Interviewer: Two sequences are on the table, each numbered straight along its own chain rather than by an antibody scheme.
Target, a glutaredoxin domain-containing protein from the Bacillus cereus group: MKEIILYGHDRCPYCVNAKDWLGKNSIPFMMKDTTIKENYDEYVEYKEQGVPLLIVKDLENNTEAKILGFSPDAYAKKLGK
Starting binder, a 116-residue nanobody: QVQLQESGGGLVQAGGSLRLSCVASGRTISDDEVVWFRQAPGKERKFVAAIVLEATHYAESVKGRFTISRDNAKNTVHLQMNSLKPEDTAVYYCHSFPFSGGPSYWGKGTQVTVSS

In silico complex, binder last:
């Protein structure tokens, strides 16, 4: 079971591309807009600043991966596509 | 070659004000997340303020006293620091985070010293 969070905002073309890729691959995720204070506070705690930032939490293994920037190949490898 | 240059630091008495500037050359930073950090001697670098598009975010210790702003025509981000306290003494750095996951950029820092 994976929980997937995408940090970014709508004026970021790479964030839009990441959202589109996730949608095309039927991968459920939560978008968190970094112009919103609560989301920004969470995002900075990952110590990986830059958007888009993809957080993939593997609940089976209690692991967490961070992918900075949108790369279809990196997303596919991490998400089994 | 991308460069960030901070300016506006100096020595000021408690209660005073300073205005820091971070000017970029080599790339346009108008769409970047730009962050001011500060580092006191022997301490870790700490978040001060950030600007993301038009949204601003502040560390609790500076909220209400500091204001971050962006002047895109001059490719510059400012930090207006009011009601300065001795604990604000630090080297202040600007840091630019491009969207796309590309490299981020640091300035060289500007010293702010607040005397009691």
């Amino acid at each position: 079971m994976k929980e997937i969070i995408l940090y970014g905002h709508d004026r970021c073309p790479y964030c839009v591309n990441a959202k589109d890729w996730l949608g095309k691959n039927s991968i459920p995720f939560m978008m968190k807009d970094t112009t919103i204070k609560e989301n920004y506070d969470e995002y900075v705690e990952y110590k990986e600043q830059g958007v888009p930032l993809l957080i993939v939490k593997d609940l089976e293994n209690n692991t967490e991966a961070k992918i900075l920037g949108f790369s279809p190949d990196a997303y596919a490898k991490k998400l089994g596509k | 070659q991308v460069q960030l240059q901070e300016s506006g630091g100096g020595l000021v008495q408690a209660g005073g004000s300073l205005r820091l500037s971070c000017v970029a050359s080599g790339r346009t930073i108008s769409d970047d997340e730009v962050v001011w950090f500060r580092q006191a001697p022997g301490k870790e670098r700490k978040f001060v303020a950030a600007i993301v598009l038009e949204a601003t975010h502040y560390a609790e210790s500076v909220k209400g006293r500091f204001t971050i702003s962006r002047d895109n025509a001059k490719n510059t981000v400012h930090l207006q620091m009011n009601s300065l306290k001795p604990e604000d003494t630090a080297v202040y750095y600007c840091h630019s985070f491009p969207f796309s996951g590309g490299p981020s950029y640091w300035g060289k820092g500007t010293q702010v010293t607040v005397s009691s």
Where do they meet?

Designer: The modelled site on the target centers on the loop residues R11 and C12, running into P13 and Y14, part of the CPYC active-site motif typical of glutaredoxins. Around it lie H9, the T34-I36 loop, the helix residues K37, Y40 and Y43, the Q49-P52 loop, and L68-F70. On the binder, E33 in CDR1 hydrogen-bonds to target Y40, Y43 and Q49. CDR2 covers Y40, T35 and the H9/R11 edge, while CDR3 brings F97 to Q49 and F99 to C12, P13 and Y14. Binder K63 sits near target K37, a pairing of like charges.

Interviewer: How solid is this?

Designer: No laboratory binding data support any of it: structures and outcomes alike are computed, and whether any of these designs really binds is unknown.

Interviewer: The first round is E33->W/V35->I/S100->K. What do the old residues do?

Designer: E33 makes the hydrogen bonds just described, V35 grazes Y40 and Q49, and S100 touches Y14 and pairs backbone to backbone with V51. The calculation strongly disfavors the triple change, so the parent sequence stays as it is. No reliable placement is predicted for the new residues. One likely factor is that tryptophan replaces a charged, hydrogen-bonding side chain with a bulky, mostly nonpolar one, though the three mutations can't be separated.

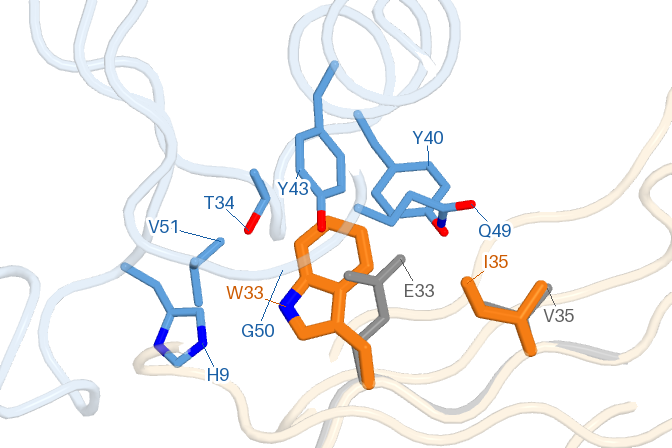
E33->W and V35->I laid onto the parent pose near target H9, T34, Y40, Y43, Q49, G50 and V51, with old side chains gray, new ones orange and target residues blue. Here and below, any dashes link polar atoms that lie close in one sampled model; the text follows the consensus of the predictions, so the two can differ.

Interviewer: Next, F99->W/G101->K, on that same parent sequence.

Designer: F99 lies over C12, P13 and Y14; G101 only brushes V51, L68 and G69. This round comes out neutral, with no real change in expected affinity, and the mutations are not kept. W99 holds the old contacts and adds H9 and R11, while K101 still skims L68 and G69. Perhaps one large aromatic simply stands in for another.

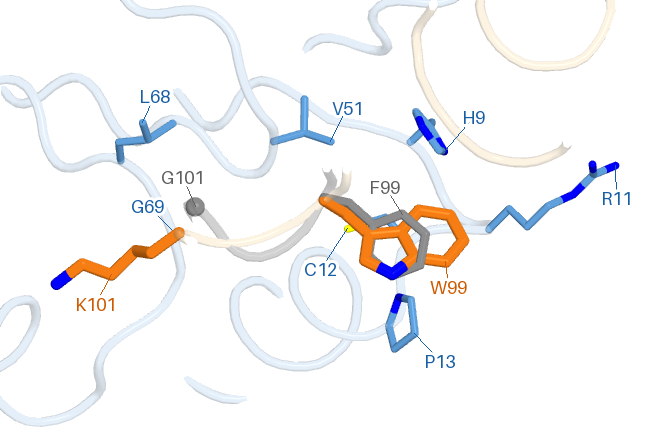
F99->W and G101->K beside target H9, R11, C12, P13, V51, L68 and G69.

Interviewer: Then V52->P/L53->R/G101->S.

Designer: V52 rests on Y40, L53 covers H9 and R11, and G101 is the same light contact as before. Together the mutations are expected to reduce affinity greatly, and the parent sequence stands. The model finds no dependable position for them. R53 would bring a positive charge toward target R11, a plausible but unisolated cause.

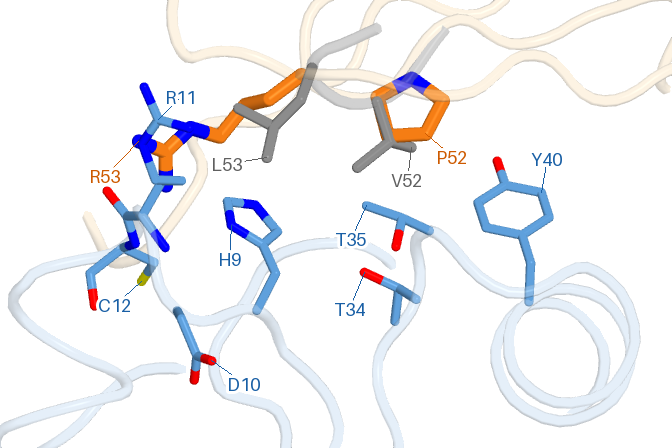
V52->P and L53->R laid onto the parent pose near target H9, D10, R11, C12, T34, T35 and Y40.

Interviewer: What about Y58->G/F97->I?

Designer: Y58 grazes K37, and F97 sits against Q49. This pair is favored by the calculation, and both mutations enter the parent sequence. Yet the direct contacts hardly move: G58 still grazes K37 and I97 still meets Q49. K63 is no longer close to K37, but the same happens in the neutral F99->W/G101->K round, so that alone doesn't explain the gain.

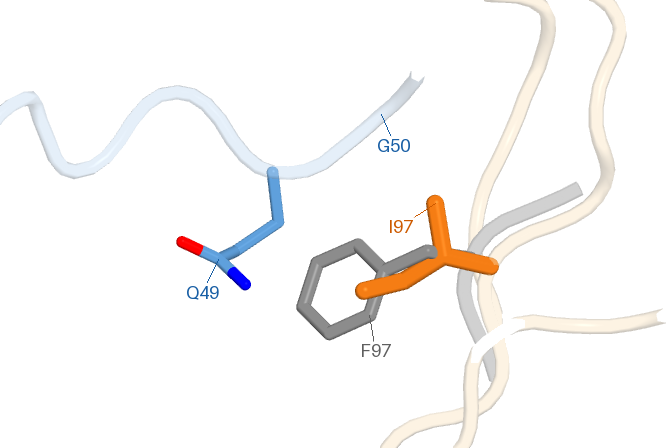
F97->I beside target Q49 and G50.

Interviewer: On the updated parent sequence, L53->H/G58->S.

Designer: L53 now reaches T35 as well as H9 and R11, and G58 is at the fringe by K37. Strongly disfavored, says the calculation, so neither mutation is carried forward. Neither new residue gets a trustworthy placement. Histidine is more polar than leucine, which may suit this contact poorly, but G58->S shares the blame.

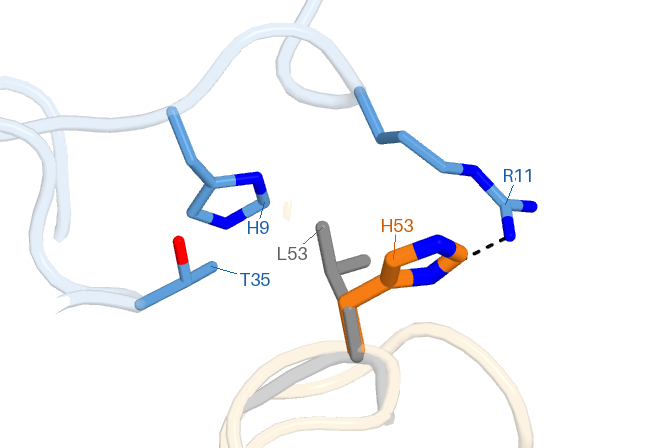
L53->H beside target H9, R11 and T35.

Interviewer: T28->S/S100->N?

Designer: T28 has no lasting contact with the target, and S100 touches Y14. The pair is expected to enhance affinity, and both mutations join the parent sequence. S28 remains uninvolved. N100 meets Y14 and G69, pairs with V51 through its backbone, and uses its side chain to hydrogen-bond to the backbone of F70. F99 also gains contact with Y14 and V51. Asparagine's polar amide probably helps, since it can form a bond that the parent's serine does not show.

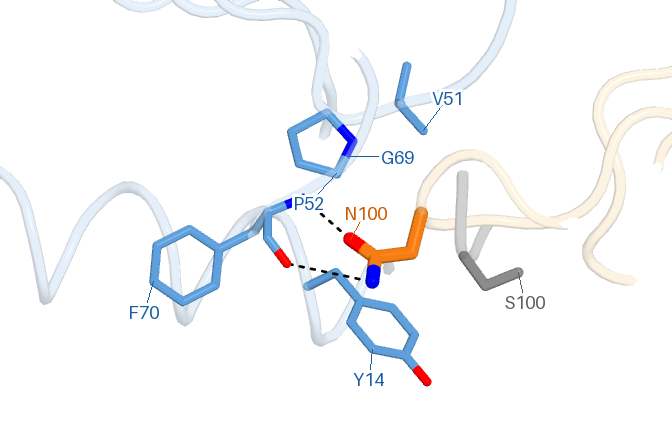
S100->N beside target Y14, V51, P52, G69 and F70.

Interviewer: Now E33->D/A55->V.

Designer: E33 holds its hydrogen bonds to Y40, Y43 and Q49; A55 rests on T35. A large drop in affinity is expected, and the parent sequence is unchanged. D33 bonds to H9 instead, and F99 loses V51, although binder F37 and H95 now touch Q49. V55 keeps T35. Aspartate has the same charge but is shorter, so it may not reach the old partners.

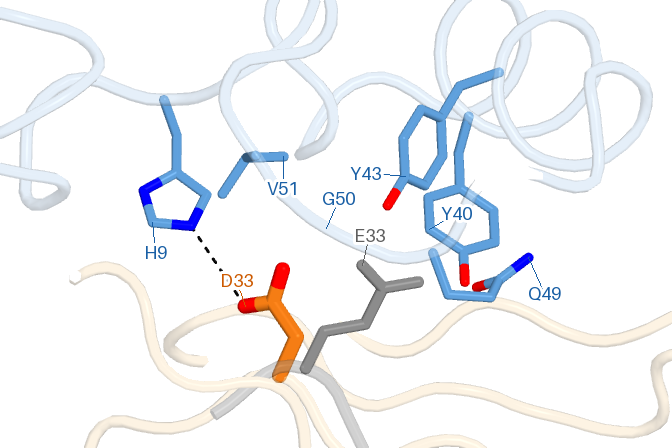
E33->D beside target H9, Y40, Y43, Q49, G50 and V51.

Interviewer: E54->D/I97->F/N100->S comes next.

Designer: In this parent sequence E54 forms a salt bridge with R11, I97 lies on Q49, and N100 has the V51 and F70 bonds. The calculation disfavors the trio by a wide margin, and none of it is kept. D54 loses the target, F97 stays on Q49, S100 keeps only Y14, and F99 lets go of Y14 and V51. Shorter side chains at 54 and 100 may explain the lost bonds, without showing which matters most.

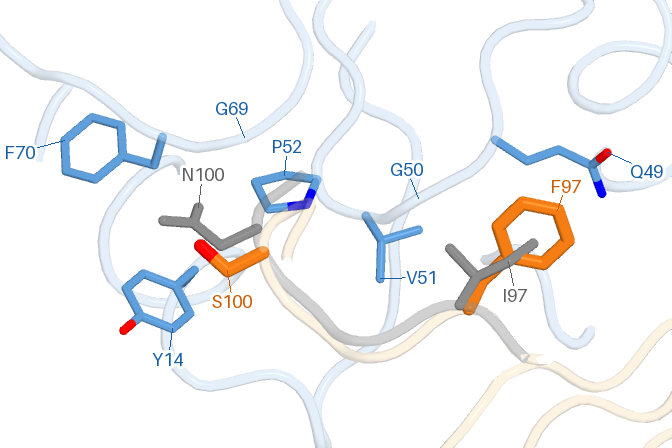
N100->S and I97->F beside target Y14, Q49, G50, V51, P52, G69 and F70.

Interviewer: And V52->Y/F99->Y?

Designer: V52 touches T35 and Y40, while F99 spans H9, C12, P13, Y14 and V51. Affinity is expected to be sharply reduced, so the parent sequence holds. Neither tyrosine is placed with confidence. Tyrosine is much larger than valine, so crowding at 52 is a reasonable suspicion, not a demonstrated cause.

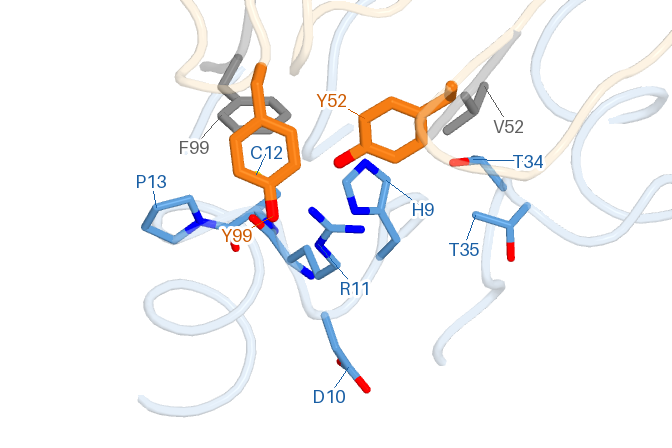
F99->Y and V52->Y laid onto the parent pose near target H9, D10, R11, C12, P13, T34 and T35.

Interviewer: V35->E/H57->F/I97->V?

Designer: V35 skims Y40 and Q49. H57 hydrogen-bonds through its side chain to the backbone of T34 and touches T35 and Y40, and I97 sits on Q49. This combination is favored, and all three mutations enter the parent sequence. E35 hydrogen-bonds to Y40 and Q49, F57 spreads over T35, I36, K37 and Y40, and V97 stays on Q49. G101 gains a backbone pairing with target G50, while E33 gives up Y40. New polar bonds at 35 and a larger nonpolar surface at 57 may outweigh the lost T34 bond; the shares are unknown.

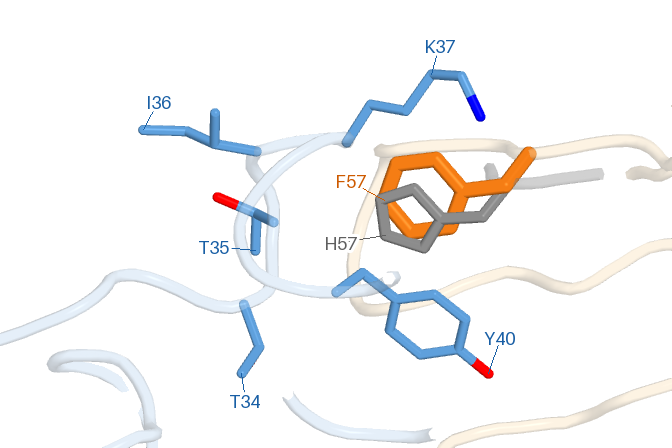
H57->F beside target T34, T35, I36, K37 and Y40.

Interviewer: With those in place, E35->Y/L53->M.

Designer: E35 has its bonds to Y40 and Q49, and L53 covers H9, R11 and T35. The result is strongly disfavored, leaving the parent sequence alone. No firm placement emerges for either residue. Tyrosine swaps a compact, charged group for a bulky ring, which may be the harder change to absorb, but L53->M isn't tested separately.

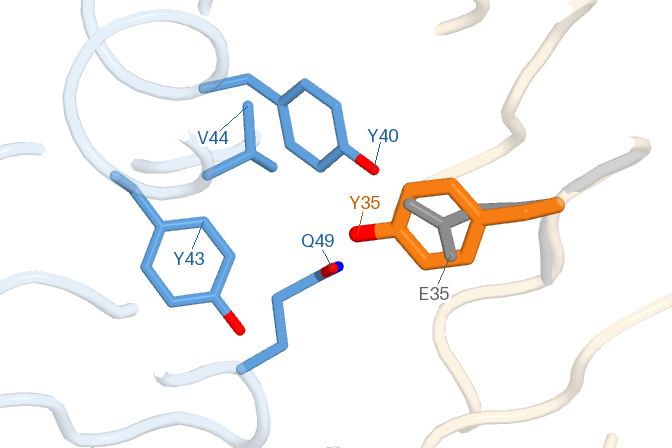
E35->Y laid onto the parent pose near target Y40, Y43, V44 and Q49.

Interviewer: V52->F/L53->F/G101->S?

Designer: Here V52 rests on Y40, L53 keeps its three neighbors, and G101 pairs with target G50 through the backbone. The calculation turns heavily against the set, and it is dropped. The new residues have no settled pose. Two phenylalanines side by side add considerable bulk, a likely strain.

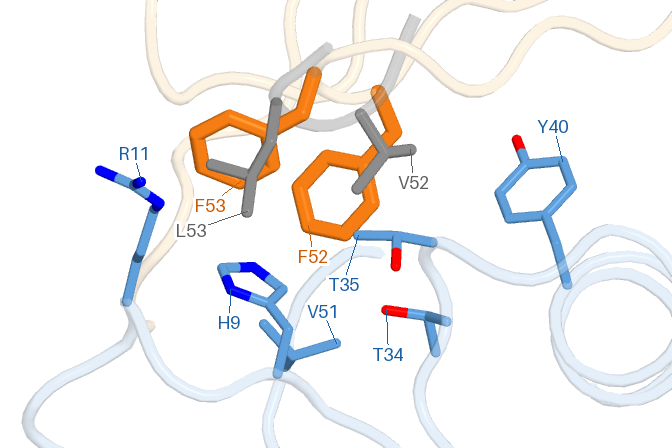
V52->F and L53->F beside target H9, R11, T34, T35, Y40 and V51.

Interviewer: V52->Q/V97->T/G101->W is another triple.

Designer: It touches the Y40 contact at 52, the Q49 contact at 97 and the G50 backbone pairing at 101. Much weaker affinity is expected, and the parent sequence remains. Again the model cannot place the replacements securely. Going from glycine to tryptophan is the largest possible jump in size, so crowding is a fair guess.

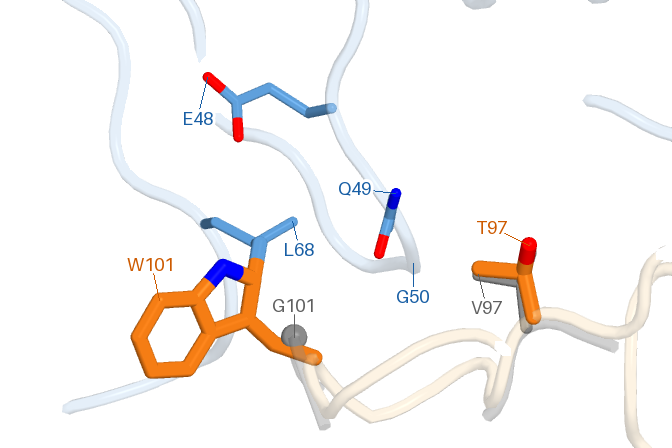
G101->W and V97->T beside target E48, Q49, G50 and L68.

Interviewer: F57->M/F99->S?

Designer: F57 spans T35, I36, K37 and Y40; F99 spans H9, C12, P13, Y14 and V51. Losing both rings is strongly disfavored, and the parent sequence keeps them. Neither substitute has a dependable pose. Serine is small and polar, so it probably cannot replace the broad contact of F99, though F57->M may contribute.

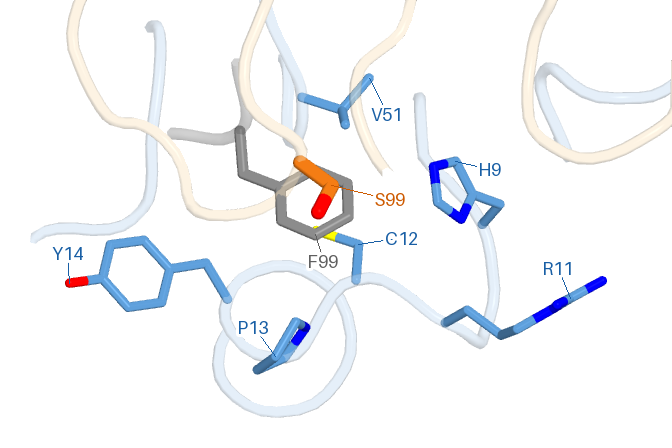
F99->S beside target H9, R11, C12, P13, Y14 and V51.

Interviewer: F99->Y/G101->V?

Designer: The old residues are that same F99 and the G101 that pairs with target G50. This one is disfavored, plainly but not drastically, and is not adopted. Y99 retains every F99 contact. V101 loses the G50 pairing and only skims L68 and G69, E33 drops its bond to Q49, and V52 gains T35. The added side chain at 101 may disturb the loop, but tyrosine's extra hydroxyl can't be excluded.

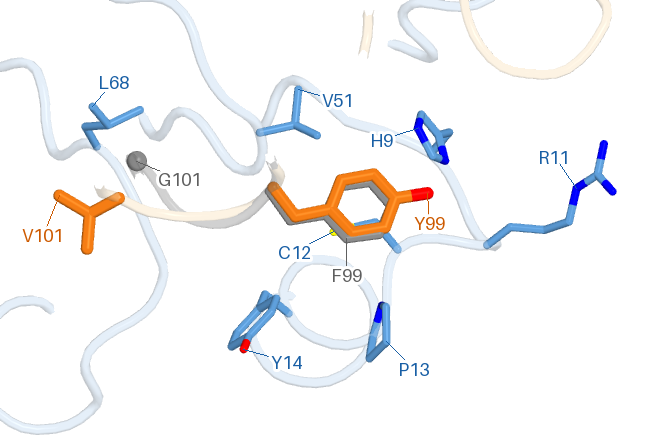
F99->Y and G101->V beside target H9, R11, C12, P13, Y14, V51 and L68.

Interviewer: F57->R/N100->H/G101->A?

Designer: At stake are F57's broad contact, N100's bonds to V51 and F70, and G101's pairing. Affinity is expected to fall steeply, so nothing carries over. No reliable pose is found for the three. R57 would put a positive charge near target K37, one probable problem among several.

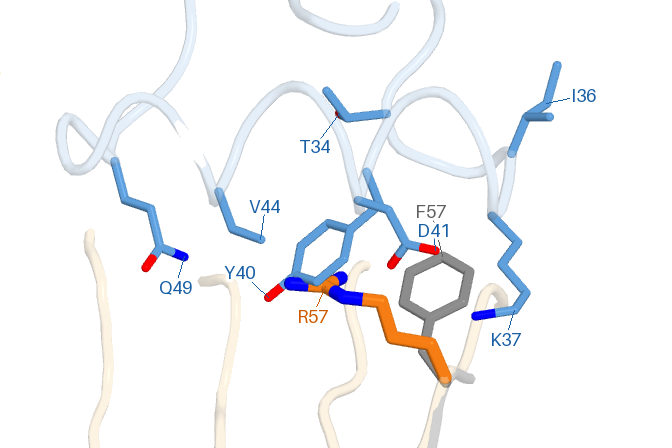
F57->R laid onto the parent pose near target T34, I36, K37, Y40, D41, V44 and Q49.

Interviewer: V52->S/N100->S?

Designer: V52 leans on Y40, and N100 links to Y14, G69, V51 and F70. The calculation firmly rejects the double serine, and the parent sequence persists. Its placement is too uncertain to read contacts from. Serine is smaller and more polar than valine, and shorter than asparagine, so either site could be losing something.

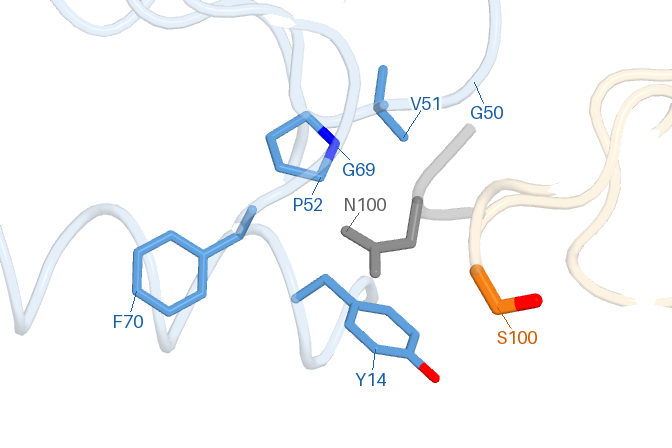
N100->S laid onto the parent pose near target Y14, G50, V51, P52, G69 and F70.

Interviewer: L53->W/P98->H?

Designer: L53 covers H9, R11 and T35, and P98 just brushes target G50. Strongly disfavored once more, with the parent sequence retained. Neither residue is confidently positioned. Tryptophan is far larger than leucine and may not fit, but P98->H changes at the same time.

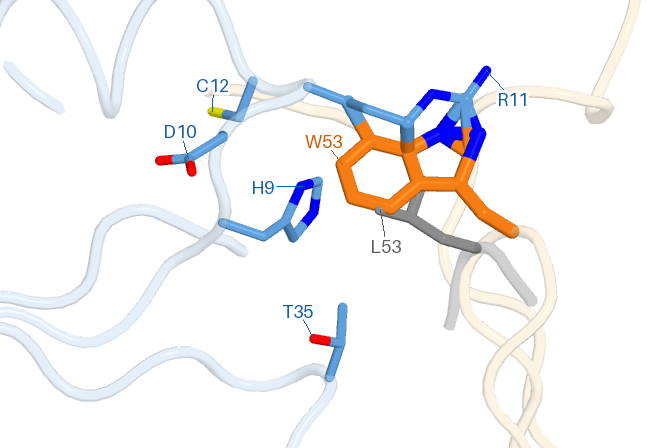
L53->W beside target H9, D10, R11, C12 and T35.

Interviewer: And A50->G/N100->T?

Designer: Binder A50 rests on Y40, and N100 has its full set of contacts. The pair is expected to reduce affinity substantially and is not kept. Binder G50 only grazes Y40, and T100 keeps Y14 alone. E33 and E35 lose their bonds to Q49, and F99 loses H9, though V97 now touches target G50. Threonine lacks asparagine's amide, which may account for the missing F70 bond.

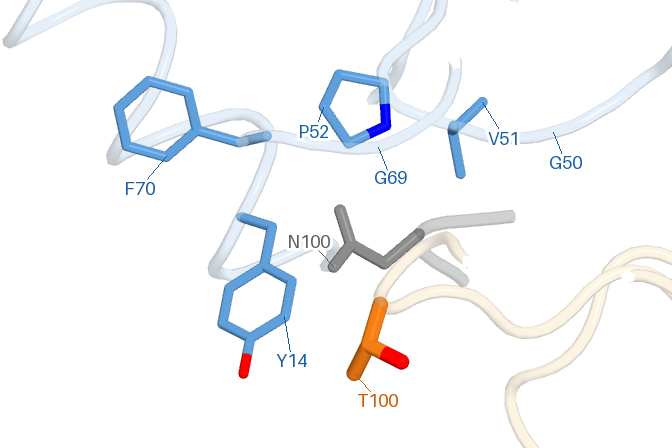
N100->T beside target Y14, G50, V51, P52, G69 and F70.

Interviewer: So which sequence leads?

Designer: The parent sequence set by V35->E/H57->F/I97->V, which also carries T28->S, Y58->G and S100->N. Position 97 goes from phenylalanine through isoleucine to valine. The calculation favors it strongly over the start, with a confident modelled interface.
Final design: QVQLQESGGGLVQAGGSLRLSCVASGRSISDDEVEWFRQAPGKERKFVAAIVLEATFGAESVKGRFTISRDNAKNTVHLQMNSLKPEDTAVYYCHSVPFNGGPSYWGKGTQVTVSS

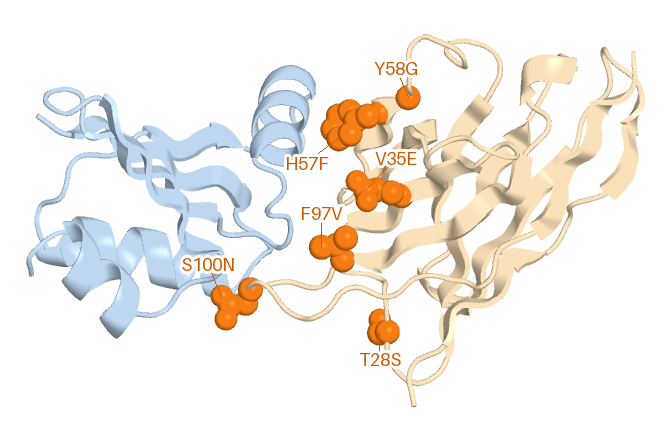
The whole final complex, with the target pale blue, the binder pale orange and the side chains that differ from the start shown as orange spheres.

Interviewer: What does this target want from a binder?

Designer: The predictions favor a broad aromatic at 99 over H9, C12, P13, Y14 and V51. Phenylalanine serves best, tryptophan is neutral in its one test, and tyrosine and serine appear only in losing combinations. At 57, phenylalanine suits the T35-Y40 stretch; methionine and arginine both fail in company.

Polar groups belong opposite Y40, Y43 and Q49, where glutamates at 33 and 35 hydrogen-bond. At 54, glutamate's length seems to matter for reaching R11. Asparagine at 100 is favored for its links to V51 and F70, while serine, threonine and histidine there accompany losses in later rounds.

Compact nonpolar residues fit between these points: alanine at 50, valine at 52, leucine at 53 and valine at 97. Every replacement tried at 52 or 53 lands in a strongly disfavored round, but never alone, so the evidence is consistent rather than conclusive. Glycine at 101 looks safest: lysine is neutral there, and the other changes coincide with losses.

What to avoid, then, is extra bulk at 52 and 53, added positive charge near R11 or K37, and shortened side chains at 33, 54 or 100. All of this is what the predictions favor, and only experiments can show whether it holds.